Engineer: The target is a CarD-like transcriptional regulator from Clostridium.

Target sequence: MLKVGETIFIPKYGAGIVTSIEDRELYGKVYNYIVITFIINDMKFYIPKERINIYNIRHISGKDEINAALKIIEEDIDEINNDWSKRYRGNRRKINTGNILKIAEVIRDLYYMKDKEIMPPGEEKILEEAANMIVSEIMLVFNLEIDTAYELIRKS

Starting minibinder: MSRSLRRRDRGGREYIFAYDPETGEITPVIAYGDPNDPNELDEAMEALREIAPNADPNIPVRIQKDDQ

Backbone model:
Amino acid sequence: MLKVGETIFIPKYGAGIVTSIEDRELYGKVYNYIVITFIINDMKFYIPKERINIYNIRHISGKDEINAALKIIEEDIDEINNDWSKRYRGNRRKINTGNILKIAEVIRDLYYMKDKEIMPPGEEKILEEAANMIVSEIMLVFNLEIDTAYELIRKS
Amino acid sequence: MSRSLRRRDRGGREYIFAYDPETGEITPVIAYGDPNDPNELDEAMEALREIAPNADPNIPVRIQKDDQ
């Protein structure tokens, strides 16, 4: 059961904090909402308690797992899948898992492609989404500002 | 097969609903407003009621500022 103040990660949305748990009267009936405030995109997500289990919510990672993800991002790679369609679907699938190590793999691969100036426009959006998710978690785990967290995943 | 439904209320607020015409289910609701205004949930549910008067309000709602 989630409690106010817990730091969590929701796949596709990133890291956030349970900021309140509220009873709301809607259409003459009372509903209990869990309210999550996401750290990057100035958003509150009101989730009815009865629906909370359909999200794959996890607590934020420990420092060791975030450091492992950062090491994955820094790995040298020397090949990419040339099939744009399979690469796009694979990257989308990885970021949708919410697994920080798989998100790191997507970021590593797309930074490689960006550095080689071979990244298609559709994958730029995937990179932005993946980066925002891991940056949001880094910010909470290490108590960093957004610009500093972005520097950890992408040195100039 | 879900569809996105965009609606604008009298105050000019924009809402996005996912609607499944085969089941009649509407989820999720996205409301473009002030995340710090506690009335935003109530406003979103009133907008839902206008397009789906029989919908169960036991749905998730995302309140976020306009992205531009």

All structures and binding effects here are computed, not measured.

The first trial mutates the binder with Glu25Asp/Leu41Val/Ile63Lys/Gln64Phe. Leu41 rests against target Arg24, Tyr33 and Tyr46, Ile63 touches target Tyr46 and pairs backbones with Lys44, and Gln64 meets target Met43. Glu25 has no steady contact. What happens?

Analyst: The set is predicted to diminish binding sharply, leaving no reliable pose. Shortening Leu41 or putting a charge at 63 could spoil hydrophobic contact with Tyr46, but neither is tested alone.

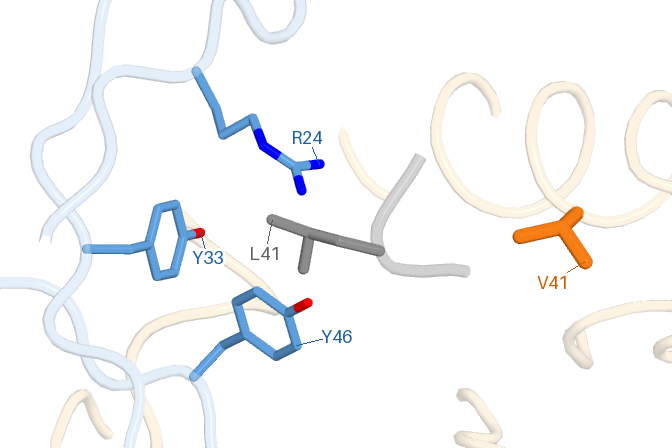
Leu41Val overlaid on the earlier pose by target Arg24, Tyr33 and Tyr46, with the old side chain gray, the new orange and target residues blue. Each close-up shows one of several predicted models, with close polar atoms joined by dashes; some don't hold up in repeat predictions, and the text doesn't count them.

Engineer: What about Leu41Asp/Val61Leu? Besides Leu41's aromatic contacts, this involves binder Val61, whose backbone hydrogen-bonds with target Tyr46.

Analyst: It is predicted to be severely damaging, with placement uncertain. Burying a carboxylate against the target's tyrosines is probably costly, though the bulkier leucine at 61 may contribute.

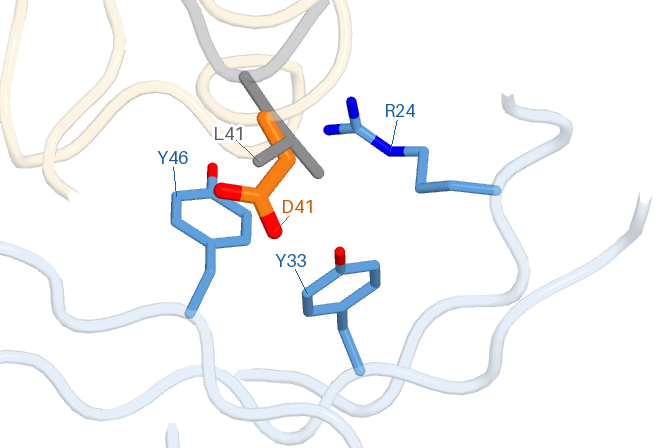
Leu41Asp overlaid on the earlier pose near target Arg24, Tyr33 and Tyr46.

Engineer: Next is Arg49Lys/Arg62Leu. Binder Arg49 leans on target Tyr27, while Arg62 hydrogen-bonds to target Tyr13 and touches Met43 and Phe45.

Analyst: This pair is predicted to boost binding and becomes the best design so far. Lys49 stays on Tyr27 and adds a backbone hydrogen bond. Leu62 gives up Tyr13 but keeps Met43 and Phe45, a greasy surface that plausibly suits leucine. Binder Pro35 also reaches Met43.

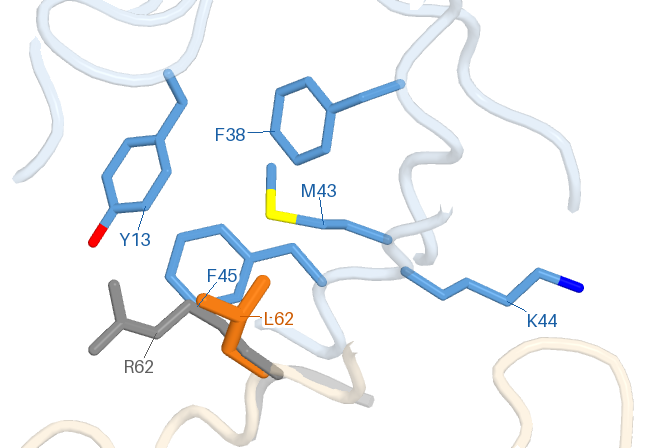
Arg62Leu among target Tyr13, Met43 and Phe45.

Engineer: On that design, how does Glu46Lys/Ile63Val fare? Binder Glu46 has no steady partner, and Ile63 lies along target Lys44 and Tyr46.

Analyst: The mutations are predicted to be advantageous and are carried forward. Val63 preserves the strand pairing and the Tyr46 contact, while Lys46 only grazes target Tyr27. The contacts don't explain the gain.

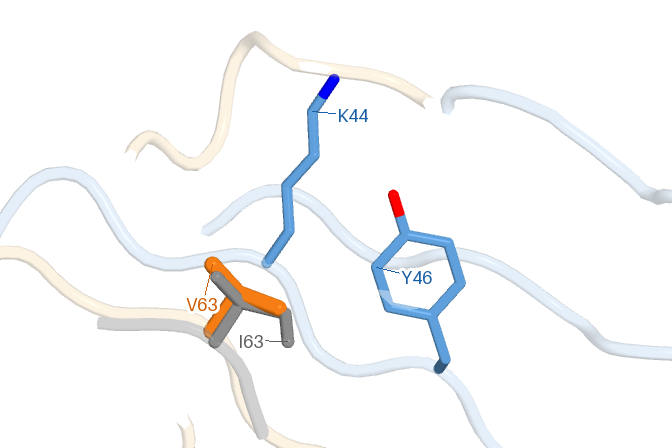
Ile63Val beside target Lys44 and Tyr46.

Engineer: And Pro35Gln/Asn36Tyr? In a binder loop, Pro35 covers target Asp42, Met43 and Lys44, and Asn36 brushes Lys44.

Analyst: They are predicted to diminish binding greatly, and no dependable complex emerges. Proline's rigidity may shape this loop, or the tyrosine may be hard to accommodate.

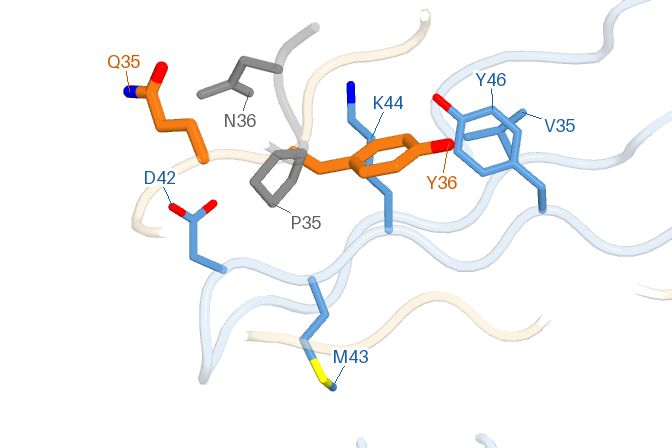
Pro35Gln/Asn36Tyr overlaid on the earlier pose near target Asp42, Met43 and Lys44.

Engineer: Val63Gln/Gln64Leu alters the binder strand where it meets target Lys44 and Tyr46 through Val63, and Met43 through Gln64. What results?

Analyst: The swap is predicted to be highly damaging, with the pose in doubt. Glutamine is more polar and less strand-favoring than valine or isoleucine, which could matter beside Tyr46. Leu64 may share the blame.

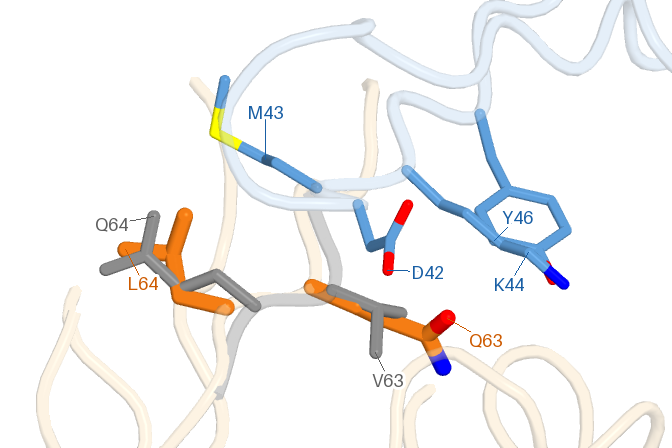
Val63Gln/Gln64Leu near target Met43, Lys44 and Tyr46.

Engineer: Now Pro35Ala/Leu41Ile. Pro35 sits over target Asp42 to Lys44, and Leu41 against target Arg24, Tyr33 and Tyr46.

Analyst: Modest as it looks, this is predicted to diminish binding steeply, without a trustworthy pose. Alanine may loosen the loop, and isoleucine, branched near the backbone like valine, may fit this helical position poorly.

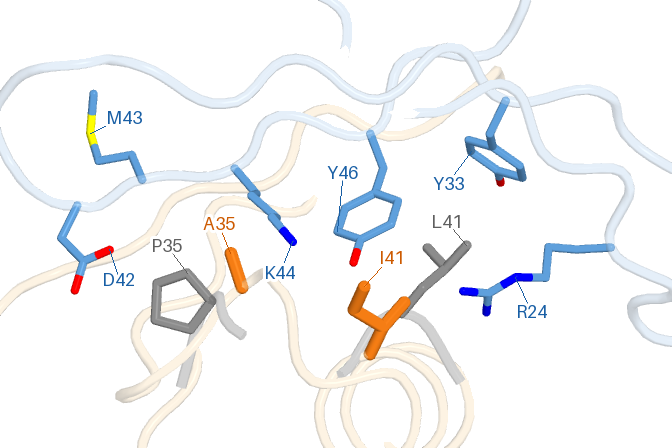
Pro35Ala/Leu41Ile overlaid on the earlier pose by target Arg24, Tyr33, Asp42 to Lys44, and Tyr46.

Engineer: How about Lys49Val/Asn58Ile? Binder Lys49 touches target Tyr27. Asn58 contacts target Tyr31 and Pro48, with a backbone hydrogen bond to Arg51.

Analyst: Together they are predicted to be very damaging, and docking becomes uncertain. Valine lacks the reach of lysine or arginine, while isoleucine may resist a loop shape that asparagine allows.

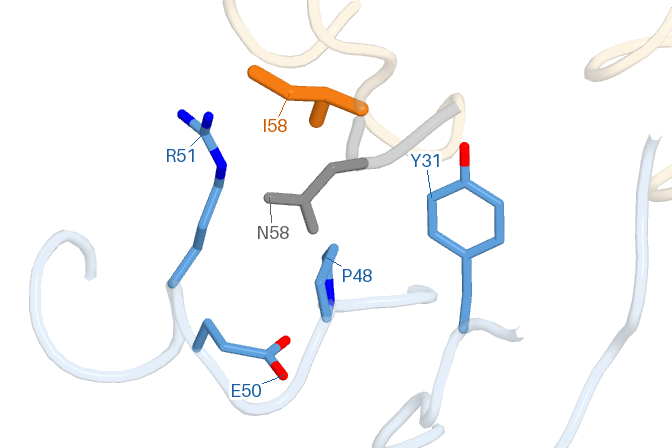
Asn58Ile by target Tyr31, Pro48, Glu50 and Arg51.

Engineer: Then comes Glu25Lys/Pro35Glu/Val63Tyr/Gln64His. Binder Glu25 now forms a salt bridge with target Arg51. Pro35, Val63 and Gln64 line target Asp42 to Lys44, with Val63 also on Tyr46.

Analyst: The combination is predicted to diminish binding heavily, with no settled pose. Lys25 could repel Arg51, Glu35 could repel Asp42, and Tyr63 could crowd Tyr46. These possibilities can't be separated.

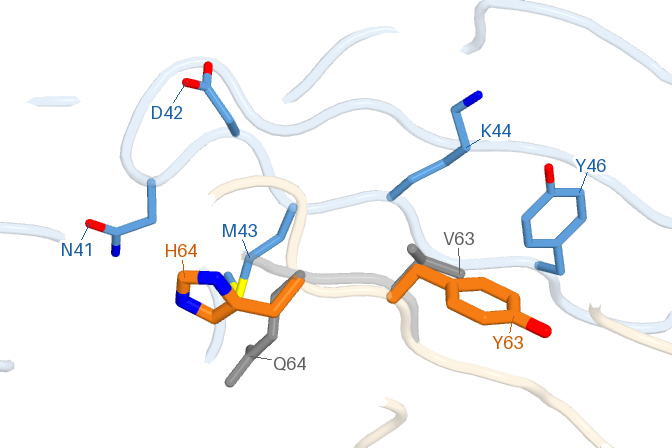
Val63Tyr/Gln64His along target Asp42, Met43, Lys44 and Tyr46.

Engineer: What of Glu25Lys/Asn58Val, where both original binder residues engage target Arg51, and Asn58 also touches Tyr31 and Pro48?

Analyst: This is predicted to be strongly damaging, and the binder's position is unresolved. Charge reversal is again a suspect, as is another branched hydrophobic residue in the loop at 58.

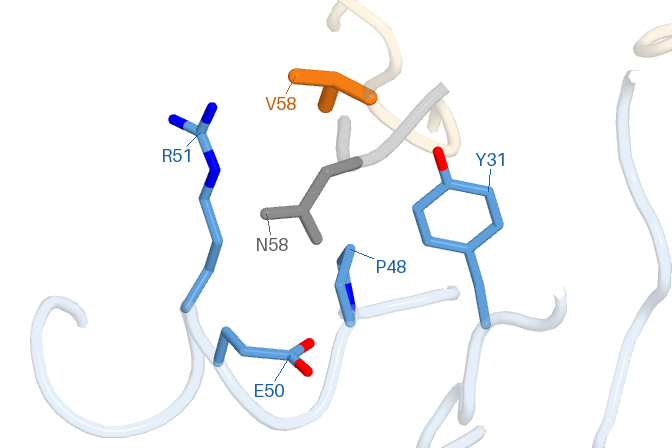
Asn58Val overlaid on the earlier pose near target Tyr31, Pro48, Glu50 and Arg51.

Engineer: Consider Pro57Ala/Val61Ala. Binder Pro57 nestles among target Leu26, Tyr27 and Tyr31, its backbone bonding to Tyr33. Val61 pairs with target Tyr46.

Analyst: The alanines are predicted to diminish binding markedly, giving no credible pose. Proline rings sit well against aromatics, and valine favors strands more than alanine or leucine does, so either loss could matter.

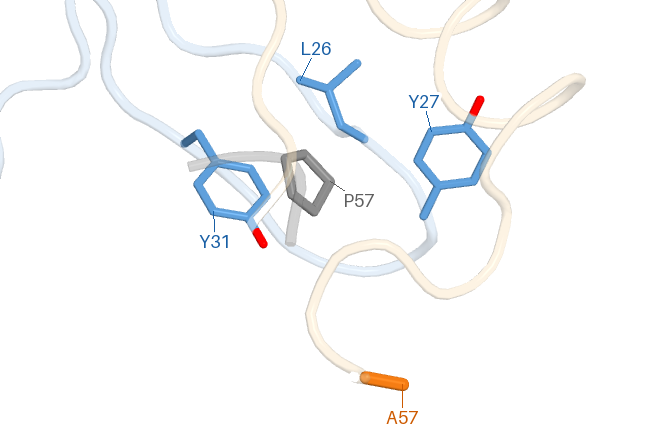
Pro57Ala overlaid on the earlier pose by target Leu26, Tyr27 and Tyr31.

Engineer: What does Pro28Gly/Leu41Met do? Binder Pro28 lies in a strand with no steady target contact, and Leu41 faces target Arg24, Tyr33 and Tyr46.

Analyst: It is predicted to boost binding, giving a new best design so far. Met41 keeps those partners, and Gly28 gains none. Binder Lys49 and Ile59 regain backbone hydrogen bonds to target Tyr27 and Tyr33, while Pro60 loses target Arg51 and Tyr55. Flexible methionine may settle well among the rings, but removing the proline could equally adjust the fold.

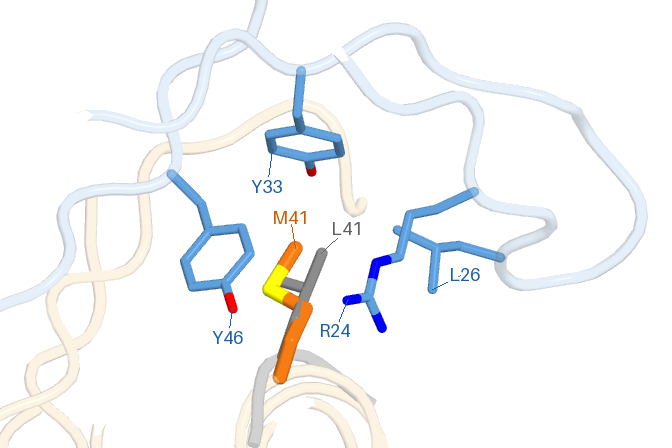
Leu41Met among target Arg24, Leu26, Tyr33 and Tyr46.

Engineer: Next, Ser2Ile/Glu43Tyr/Val63Ile/Gln64Arg. Binder Ser2 and Glu43 have no steady partners, Val63 adjoins target Lys44 and Tyr46, and Gln64 touches target Met43.

Analyst: All four carry forward, because the set is predicted to be advantageous. Ile63 and Arg64 keep the same partners, and Ile2 and Tyr43 find none. Binder Pro60 recovers target Tyr55, while Ile59 loses its bond to Tyr33. The source of the gain is unclear.

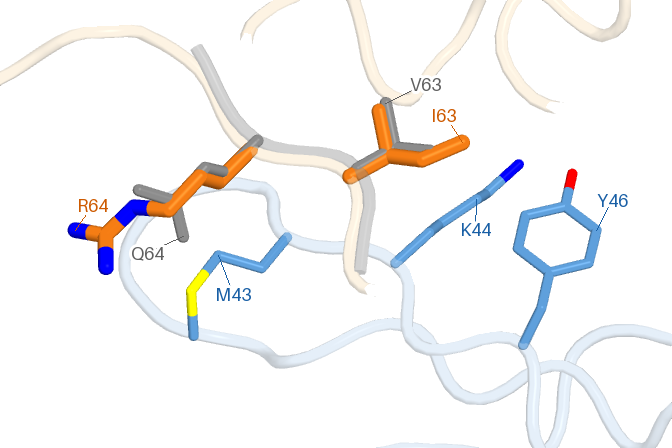
Val63Ile/Gln64Arg beside target Met43, Lys44 and Tyr46.

Engineer: And Pro35Trp/Pro60Glu? Binder Pro35 now touches target Asp42 and Met43, and Pro60 rests on target Phe45, Pro48 and Tyr55.

Analyst: The pair is predicted to diminish binding substantially, despite new contacts. Trp35 adds target Thr37 and Lys44. Glu60 forms a salt bridge with Arg51 and a hydrogen bond with Tyr55, but leaves Pro48, and binder Asn58 loses its bond to Arg51. The additions may not repay the loss of rigid prolines or the cost of a charge near Phe45.

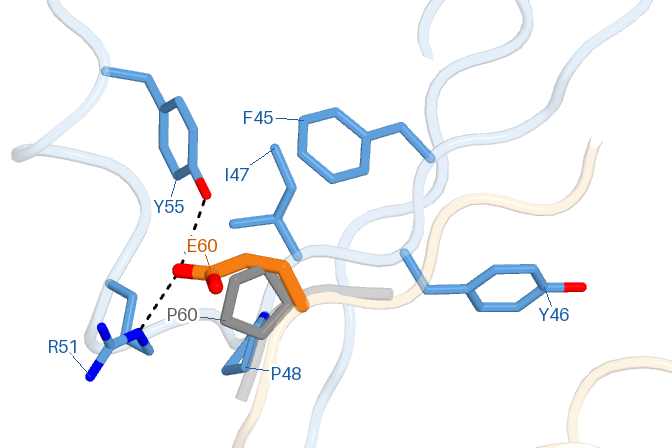
Pro60Glu among target Phe45, Pro48, Arg51 and Tyr55.

Engineer: How does Ile59Val/Lys65Arg compare? Binder Ile59 skims target Tyr33, Tyr46, Pro48 and Arg51, and Lys65 forms a salt bridge with target Asp42.

Analyst: It is predicted to be tolerated, with little change, and isn't kept. Val59 makes the same light contacts and Arg65 retains the bridge, so the chemistry seems equivalent.

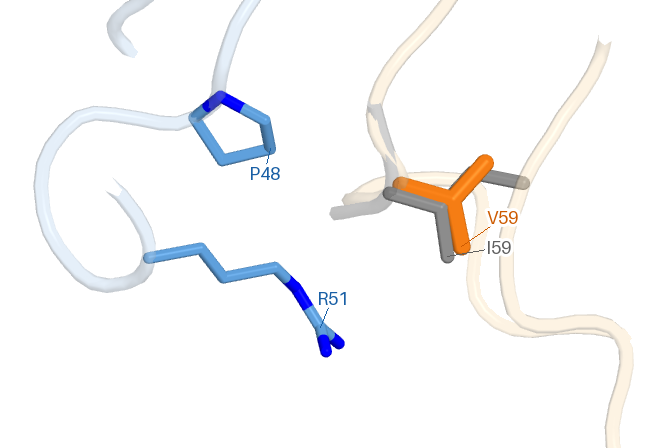
Ile59Val near target Pro48 and Arg51.

Engineer: What about Leu5Phe/Lys65Arg? Binder Leu5 has no steady target contact, and Lys65 again starts paired with target Asp42.

Analyst: Binding is predicted to stay about level, so the best design so far stands. Phe5 finds no partner. Arg65 keeps the bridge and adds closer contact and a backbone hydrogen bond with Asp42, suggesting that either positive residue serves.

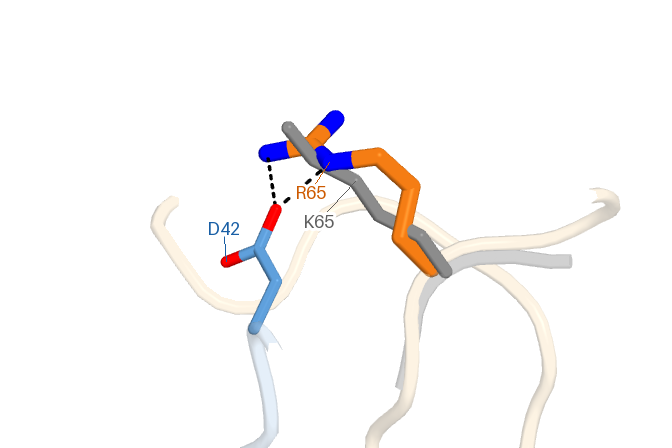
Lys65Arg beside target Asp42.

Engineer: Now Leu48Ala/Ile59Trp/Arg64Tyr/Asp67Thr. Binder Leu48 grazes target Tyr27, Ile59 lightly meets target Tyr33, Tyr46, Pro48 and Arg51, and Arg64 touches target Met43. Asp67 has no steady partner.

Analyst: These are predicted to be seriously damaging. Ala48 loses Tyr27, as does binder Lys49's backbone bond. Trp59 makes only faint contacts, Tyr64 stays on Met43, and Thr67 adds nothing. Such small shifts hardly explain the drop, though altered packing within the binder might.

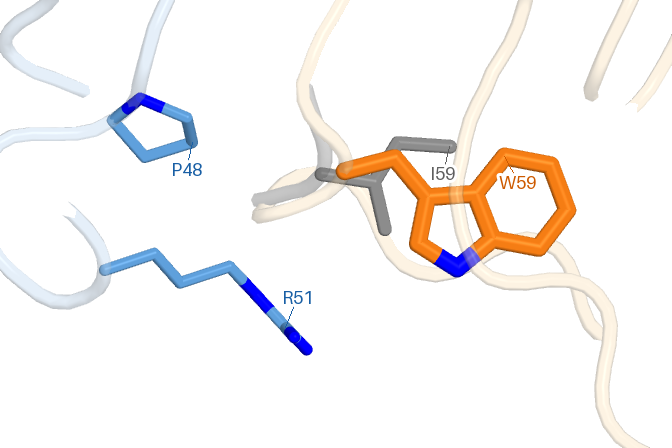
Ile59Trp near target Pro48 and Arg51.

Engineer: And Met41Leu/Asp42Glu? Binder Met41 contacts target Arg24, Tyr33 and Tyr46, and binder Asp42 forms a salt bridge with Arg24.

Analyst: The mutations are predicted to be tolerated, with no clear gain, and aren't adopted. Leu41 and Glu42 preserve those interactions, though binder Lys49 loses its backbone bond to target Tyr27. Leucine and methionine both appear to suit position 41.

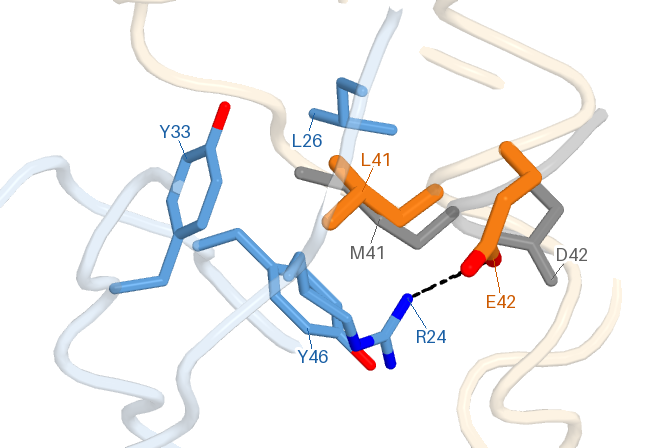
Met41Leu/Asp42Glu by target Arg24, Leu26, Tyr33 and Tyr46.

Engineer: Which design is best overall, and what does this target want?

Analyst: The best carries Ser2Ile/Pro28Gly/Leu41Met/Glu43Tyr/Glu46Lys/Arg49Lys/Arg62Leu/Gln64Arg, with Ile63 restored. It is predicted to bind far better than the start, through a confidently modelled interface.

Final sequence: MIRSLRRRDRGGREYIFAYDPETGEITGVIAYGDPNDPNEMDYAMKALKEIAPNADPNIPVLIRKDDQ

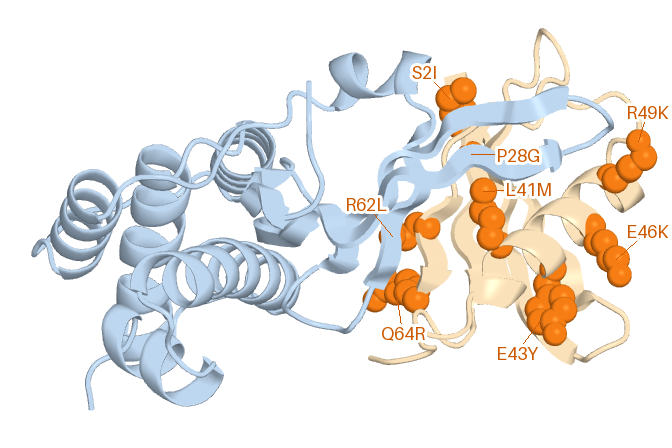
The final complex, with the target pale blue, the binder pale orange and side chains that differ from the start as orange spheres.

Analyst: The predictions favor a binder strand paired with target Lys44 and Tyr46, carrying Val61, leucine at 62 against Met43 and Phe45, and isoleucine or valine at 63. Arginine or glutamine fits at 64, and a positive residue at 65 meets target Asp42.

On the binder helix, they favor methionine or leucine at 41 against target Tyr33 and Tyr46, an acid at 42 for target Arg24, and the long side chains of Met45 and Lys49 by target Leu26 and Tyr27. In the loops, they favor keeping Pro35, Pro57, Asn58 and Pro60.

Changes to avoid include valine, isoleucine or aspartate at 41, polar or aromatic residues at 63, branched hydrophobics at 58, lysine at 25 and replacing those prolines. Every mutation came with others, so these preferences remain inferences.